# Designing a minibinder against a DUF4258 domain-containing protein

A surface that mixes charged and nonpolar side chains poses a chemical problem: a binder must displace water from the greasy groups without leaving nearby charges buried and unpaired. The site on this target, a bacterial DUF4258 domain-containing protein, was such a surface, spread across helix, strand and loop.

Target sequence: MTVKVHPHARERMRERGASENQVMKTVETGERFPAKFGRSGFRRNFVFDGVWRGKEYKTKQIEVYGVEEAANFIVISVVVKYF

The starting design was an 80-residue minibinder that faced the site with two helices.

Starting sequence: QQQQEEEEEEEKEEAESALFLAMYALEKAQAGSKSFKKIYRELAKNADEIISIFEKYGLYRNAELFKKIMKKLEELEKQQ

Predicted structure:
């Protein structure tokens, strides 16, 4: 399954601190769950141990939302949570 | 207050994501791919909810754009 990233999702990745590698790993190895409006979601935690917008966090959780189309998964949205 | 703000942002993100999914489906339909049909049908089931979210937050241009795209997708689905 090939992962393709929609331009809107790329903008969200930059805004929220998600790298393309992290998004790929989330789809490849993350926990899959059903999402609204016919989407599929994938969720994975990453060790962060860093600073985001002036605050320290240990963990970055990435949620990737998209749809399956033929042999591709099309990433439409990315949500990042720090804790 | 912080929880409410987070819930509002998530709701807006869901609706906005649905709009971009509709745009993607339109691209596929115009390229001659039948793969748009499943995407369109799921969006159509939820169209009223998606529109109401946009209107709830005063995002009227997004609501109108979503409606226009969905009407175009409906027309393209009928041609097949």
């Amino acid at each position: 399954m090939t992962v393709k990233v929609h331009p809107h999702a790329r903008e969200r990745m930059r805004e929220r601190g998600a790298s393309e590698n992290q998004v790929m790993k989330t789809v490849e190895t993350g926990e899959r769950f059903p999402a609204k409006f016919g989407r599929s979601g994938f969720r994975r935690n990453f060790v962060f141990d860093g600073v985001w917008r002036g605050k320290e966090y240990k963990t970055k959780q990435i949620e990737v939302y998209g749809v399956e189309e033929a042999a591709n998964f099309i990433v439409i949205s990315v949500v990042v949570k720090y804790f | 207050q912080q929880q409410q703000e987070e819930e509002e942002e998530e709701e807006k993100e869901e609706a906005e994501s649905a709009l971009f999914l509709a745009m993607y489906a339109l691209e596929k339909a115009q390229a001659g791919s039948k793969s748009f049909k499943k995407i369109y049908r799921e969006l159509a089931k939820n169209a009223d909810e998606i529109i109401s979210i946009f209107e709830k937050y005063g995002l009227y241009r997004n609501a109108e754009l979503f409606k226009k795209i969905m009407k175009k997708l409906e027309e393209l689905e009928k041609q097949q």

All structures and changes in binding described here were computed, not measured. Each variant was compared with the parent, the best design up to that point.

## Y24I, K28F and S35H

Together, Y24I, K28F and S35H were predicted to diminish binding. In the parent, Tyr24 on helix 1 and Ser35 on helix 2 hydrogen-bonded to target Glu69, while Lys28 formed a salt bridge with it. The replacements still touched the target but made none of these bonds, probably leaving the carboxylate short of partners.

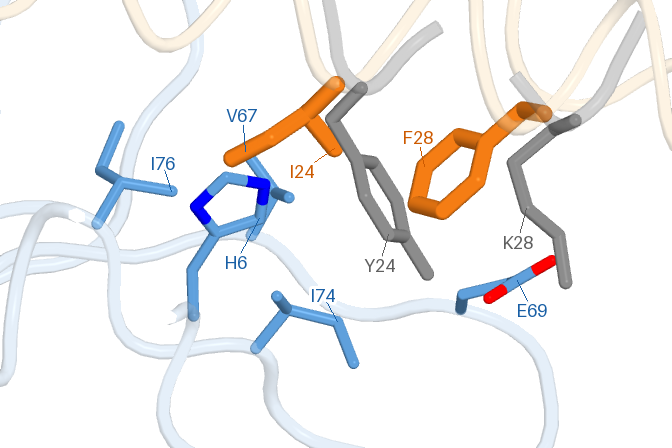
Y24I and K28F near target His6, Glu69 and Ile74, with old side chains gray, new ones orange and target residues blue. These views use one predicted model apiece and draw its polar contacts as dashes; the text goes by what most predictions agree on, which may be fewer bonds.

## E16Q, S17T and S35D

The E16Q, S17T and S35D variant ranked far lower. Binder Gln16 reduced a salt bridge with target Arg12 to a hydrogen bond, and Thr17 touched target Arg39 without serine's hydrogen bond. Binder Asp35 brought negative charge beside target Glu69, so repulsion may have compounded these losses.

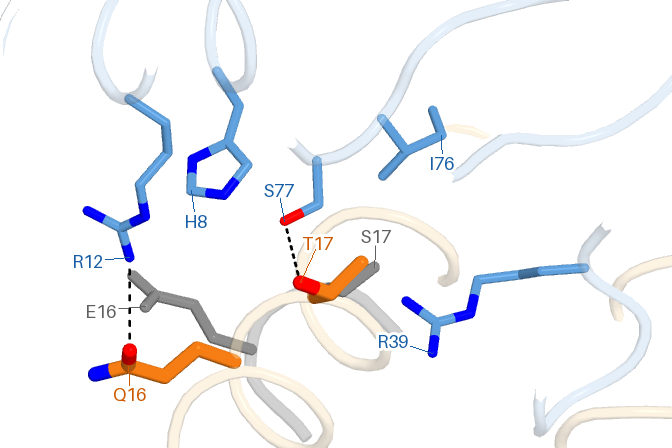
S17T and E16Q with target Arg12, Arg39 and Ile76.

## E14Y, F20S and E49V

With E14Y, F20S and E49V, predicted affinity decreased sharply. Binder Glu14 and Glu49, on different helices, had both paired with target Lys36, and neither replacement carried a charge. Binder Ser20 only grazed target His8, where phenylalanine had covered His6 and His8.

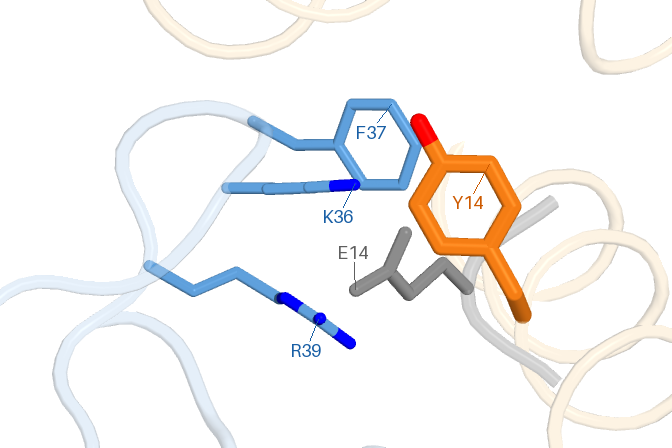
E14Y beside target Lys36, Phe37 and Arg39.

## A18T and E49R

A18T with E49R was expected to give a much weaker binder. In the parent, Ala18 and Glu49 lay against target Phe37, and Glu49 paired with target Lys36. The variant could not be placed reliably on the target, so crowding by threonine and repulsion by arginine remained conjectures.

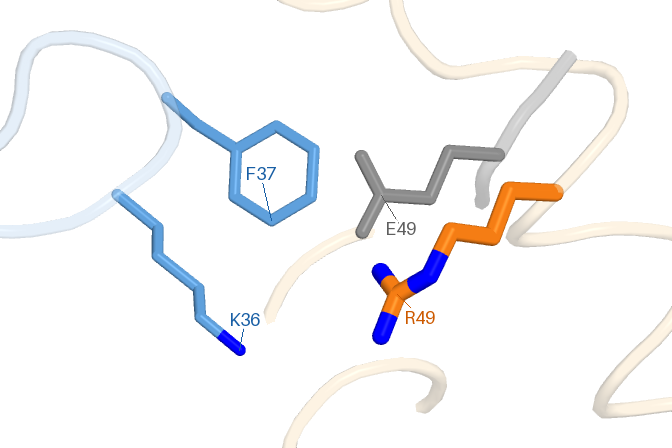
E49R with target Lys36 and Phe37.

## E14D and R41K

E14D and R41K were predicted to boost binding, and both were carried forward. Binder Asp14, one methylene shorter than glutamate, formed its salt bridge with target Arg39 instead of Lys36. Binder position 41 made no lasting contact before or after, making the new pairing the likelier cause, although it was not tested alone.

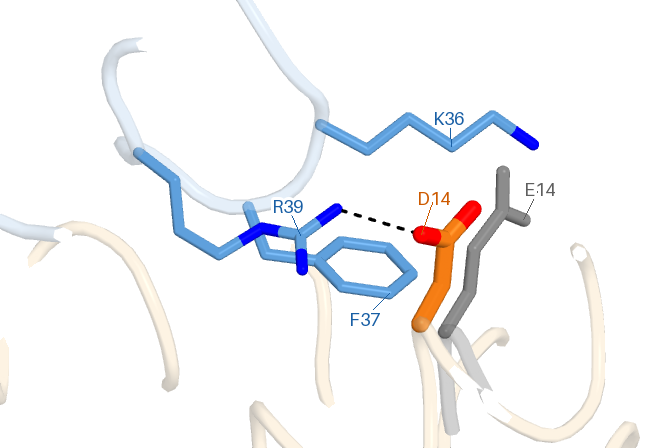
E14D near target Lys36, Phe37 and Arg39.

## E6D and I53Y

E6D and I53Y left predicted affinity essentially unchanged, and the parent stood. Binder position 6 stayed out of the interface. Tyr53 hydrogen-bonded to target Lys36 and rested on target Phe37, which isoleucine had only brushed, but the added contacts brought no evident benefit.

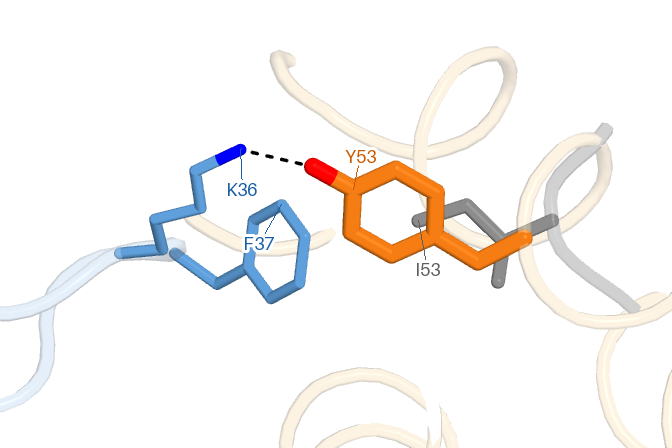
I53Y beside target Lys36 and Phe37.

## E10I and E13K

After E10I and E13K, the modelled interface deteriorated. Binder Ile10 gave up a salt bridge to target Lys81. Binder Glu13 had engaged target Arg12, Arg16 and Ser77, whereas lysine set a like charge near Arg16. This basic patch appeared to prefer an acidic stretch of helix 1.

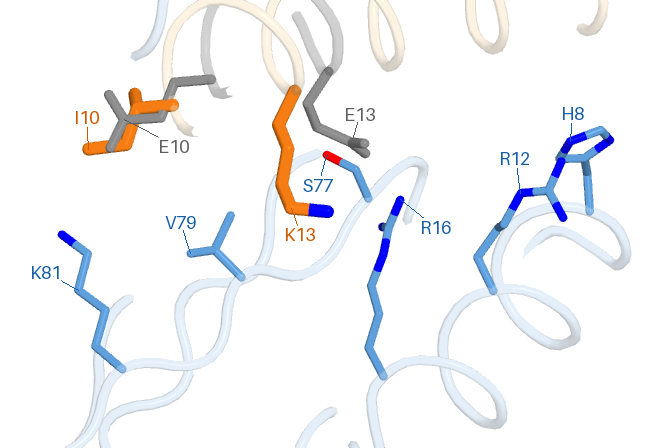
E13K and E10I with target Arg12, Arg16, Ser77 and Lys81.

## F20L and E49Y

The variant carrying F20L and E49Y ranked lower. Binder Leu20 kept contact with target His8 but not His6. Tyr49 still lay against target Phe37 but could not form glutamate's salt bridge to target Lys36. That loss may have mattered, even though binder Asp14 picked up the lysine.

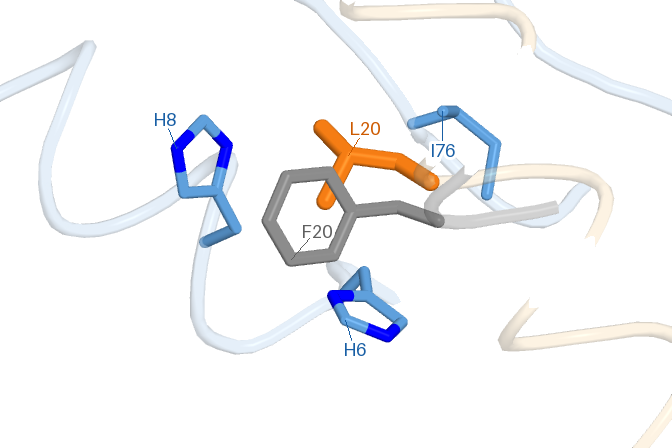
F20L near target His6, His8 and Ile76.

## L21D, S35H and L43M

L21D, S35H and L43M were predicted to diminish binding greatly. Binder Leu21 had covered the target's strand residues Val67 and Ile76; aspartate, which is costly to dehydrate, met target Arg39 instead. Binder His35 lost the hydrogen bond to target Glu69, while position 43 stayed peripheral. Lost nonpolar burial plausibly contributed.

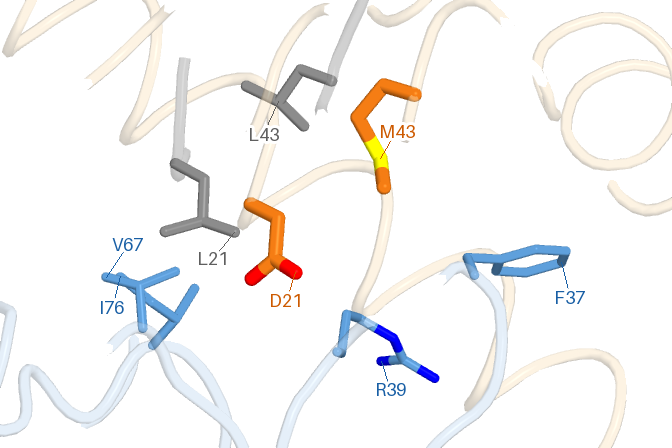
L21D and L43M with target Phe37, Arg39, Val67 and Ile76.

## F20L and K28L

Combining F20L with K28L gave about the same rank, and neither was kept. Binder Leu20 touched target His8 and Ile76 rather than His6 and His8, and Leu28 leaned on target Glu69, which lysine scarcely reached in this parent. The apparent tolerance of Leu20 pointed to E49Y as the earlier liability.

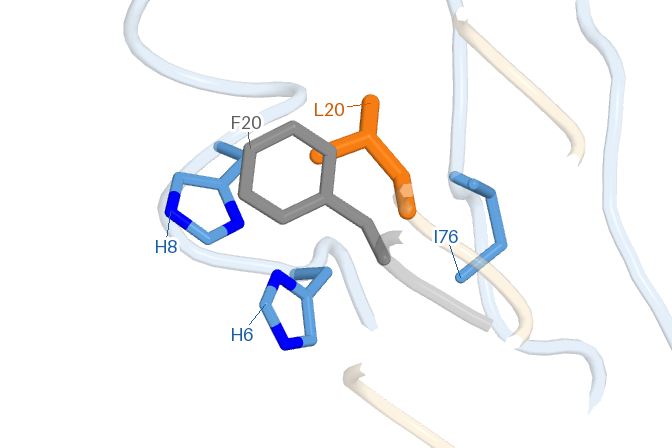
F20L beside target His6, His8 and Ile76.

## S17N and I39K

With S17N and I39K, the modelled interface deteriorated severely. Binder Asn17 touched target Arg39 but lost the hydrogen bond. Binder Ile39 had rested on target Val67, whereas lysine only skimmed Val67 and Glu69, suggesting that charge was a poor substitute for nonpolar contact there.

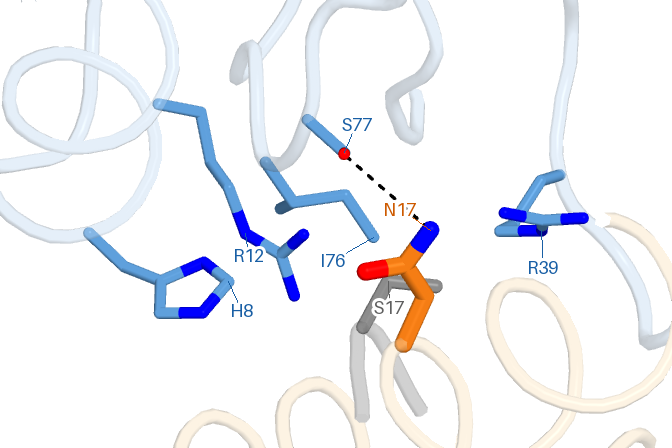
S17N near target Arg39, Ile76 and Ser77.

## E10Q, F20N and I50M

The E10Q, F20N and I50M variant was expected to be a far weaker binder. Its Gln10 lost the salt bridge to target Lys81, and its small, polar Asn20 retained target His8 but not His6. Binder Met50 stayed against target Phe37, so the other substitutions seemed more suspect.

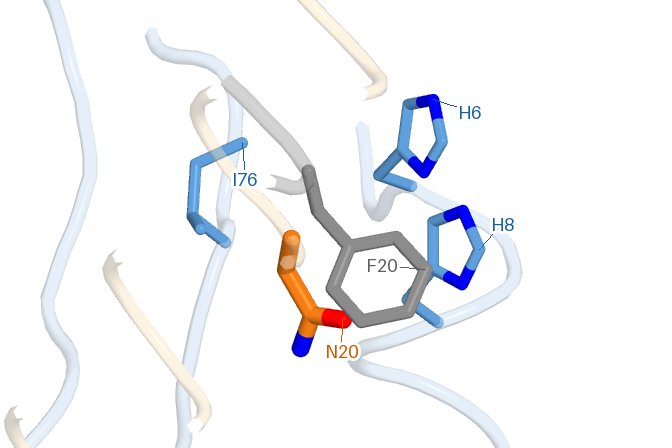
F20N with target His6, His8 and Ile76.

## S17G, K28L and I39F

With S17G, K28L and I39F, predicted affinity increased, and this variant became the parent. Binder Phe39 extended isoleucine's contact with target Val67 to Glu69, which binder Leu28 also met. Gly17 surrendered the hydrogen bond to target Arg39, while binder Met23 and Tyr24 gained contact with target His8 and Val67, respectively. Less bulk in one place and more in another may have let the helices settle better, but no substitution could be credited alone.

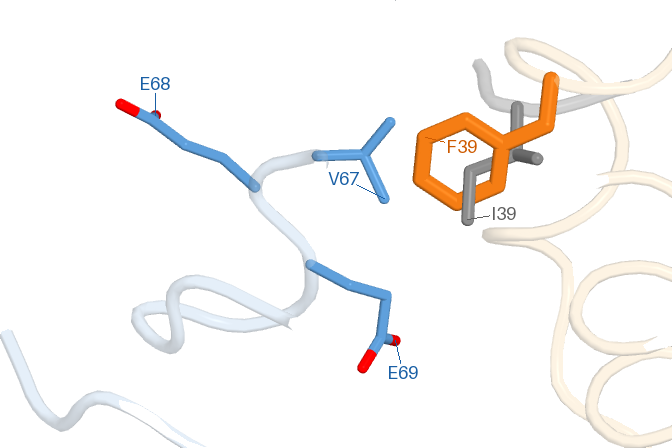
I39F beside target Val67, Glu68 and Glu69.

## Q30R and E42V

Q30R and E42V made little difference to predicted binding and were not retained. Binder position 30 had no stable target contact either way. Val42 kept glutamate's contact with target Phe37 but not Gly38, suggesting that this binder position did not need an acid.

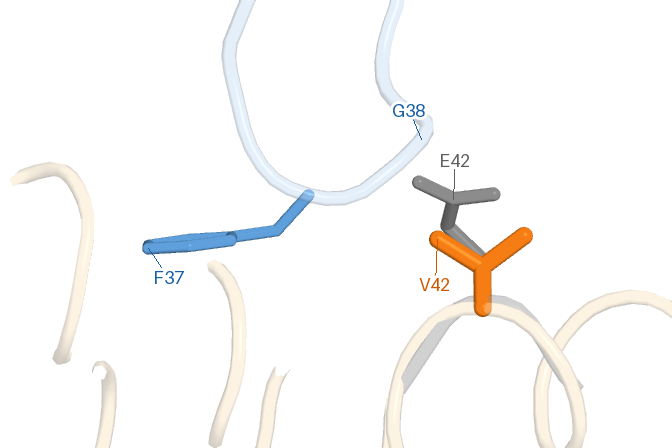
E42V near target Phe37 and Gly38.

## F20R, F39I and E42K

F20R, F39I and E42K together ranked lower. Binder Arg20 added a hydrogen bond to target His8, but Ile39 hardly reached target Val67, and Lys42 lost contact with target Phe37. Binder Lys38 also lost its hydrogen bond to the backbone of target Glu68. A looser fit along helix 2 was one plausible cause.

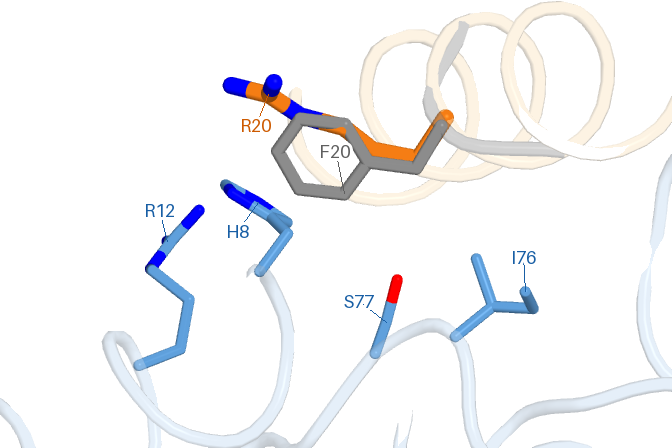
F20R with target His8, Arg12, Ile76 and Ser77.

## D14N and F20L

Under D14N and F20L, predicted affinity held roughly steady, and the parent remained. Binder Asn14 replaced the salt bridge to target Arg39 with a hydrogen bond, and Leu20 touched target Ile76 as well as His8. Both apparently preserved enough of the earlier chemistry.

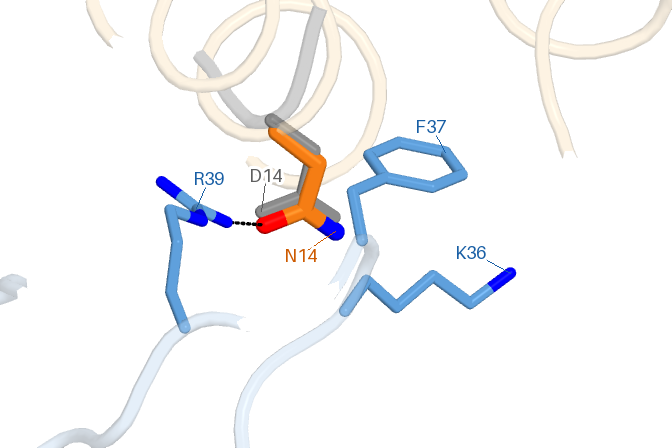
D14N beside target Lys36, Phe37 and Arg39.

## D14R, Y24H and E27R

D14R, Y24H and E27R were predicted to diminish binding substantially. Binder Arg14 exchanged attraction to target Arg39 for likely repulsion from Lys36. Binder His24 kept the hydrogen bond to target Glu69 but lost tyrosine's spread across His6, Val67, Ile74 and Ile76. Arg27 dropped a hydrogen bond to target His6, so each substitution could have contributed.

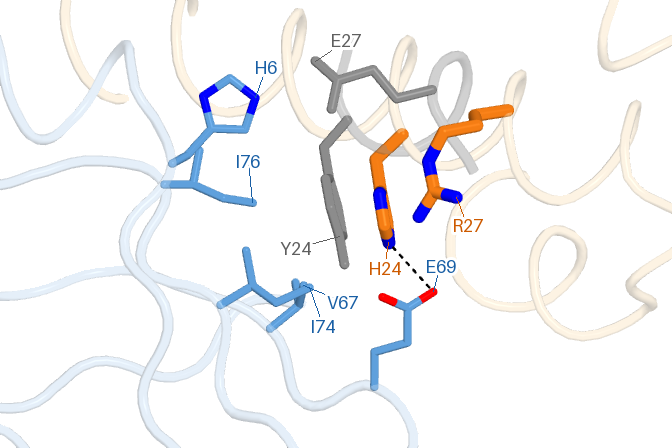
Y24H and E27R near target His6, Val67, Glu69, Ile74 and Ile76.

## The final design and what the predictions favored

The best design carried E14D, S17G, K28L, I39F and R41K, and it ranked far higher than the start, with a confidently modelled interface.

Final sequence: QQQQEEEEEEEKEDAEGALFLAMYALELAQAGSKSFKKFYKELAKNADEIISIFEKYGLYRNAELFKKIMKKLEELEKQQ

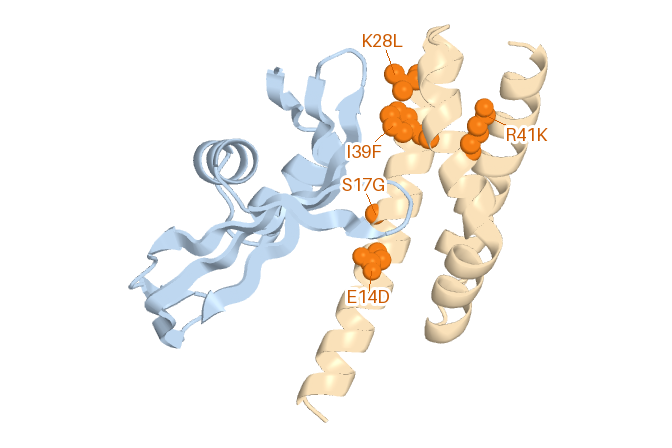
The whole final complex, with the target pale blue, the binder pale orange and side chains that differ from the start as orange spheres.

Because substitutions came in groups, preferences at single positions were inferred. The predictions favored binder acids facing the target's basic residues: Glu10 toward Lys81, Glu13 toward Arg16, Glu16 toward Arg12 and Glu49 toward Lys36. Binder position 14 suited a short partner for target Arg39, either aspartate or asparagine.

Over the target's strands, they favored binder Leu21, Tyr24 and Phe39, with Tyr24 and Ser35 donating hydrogen bonds to target Glu69. Binder position 20 accepted phenylalanine or leucine against target His8, and position 17 fared best as glycine or serine. Binder Ala18, Asn46 and Ile50 cradled the target's loop residue Phe37.

The changes to avoid, according to the predictions, were positive charge at binder positions 13, 14 or 49, negative charge at 35, and polar or charged side chains at 20, 21 or 39.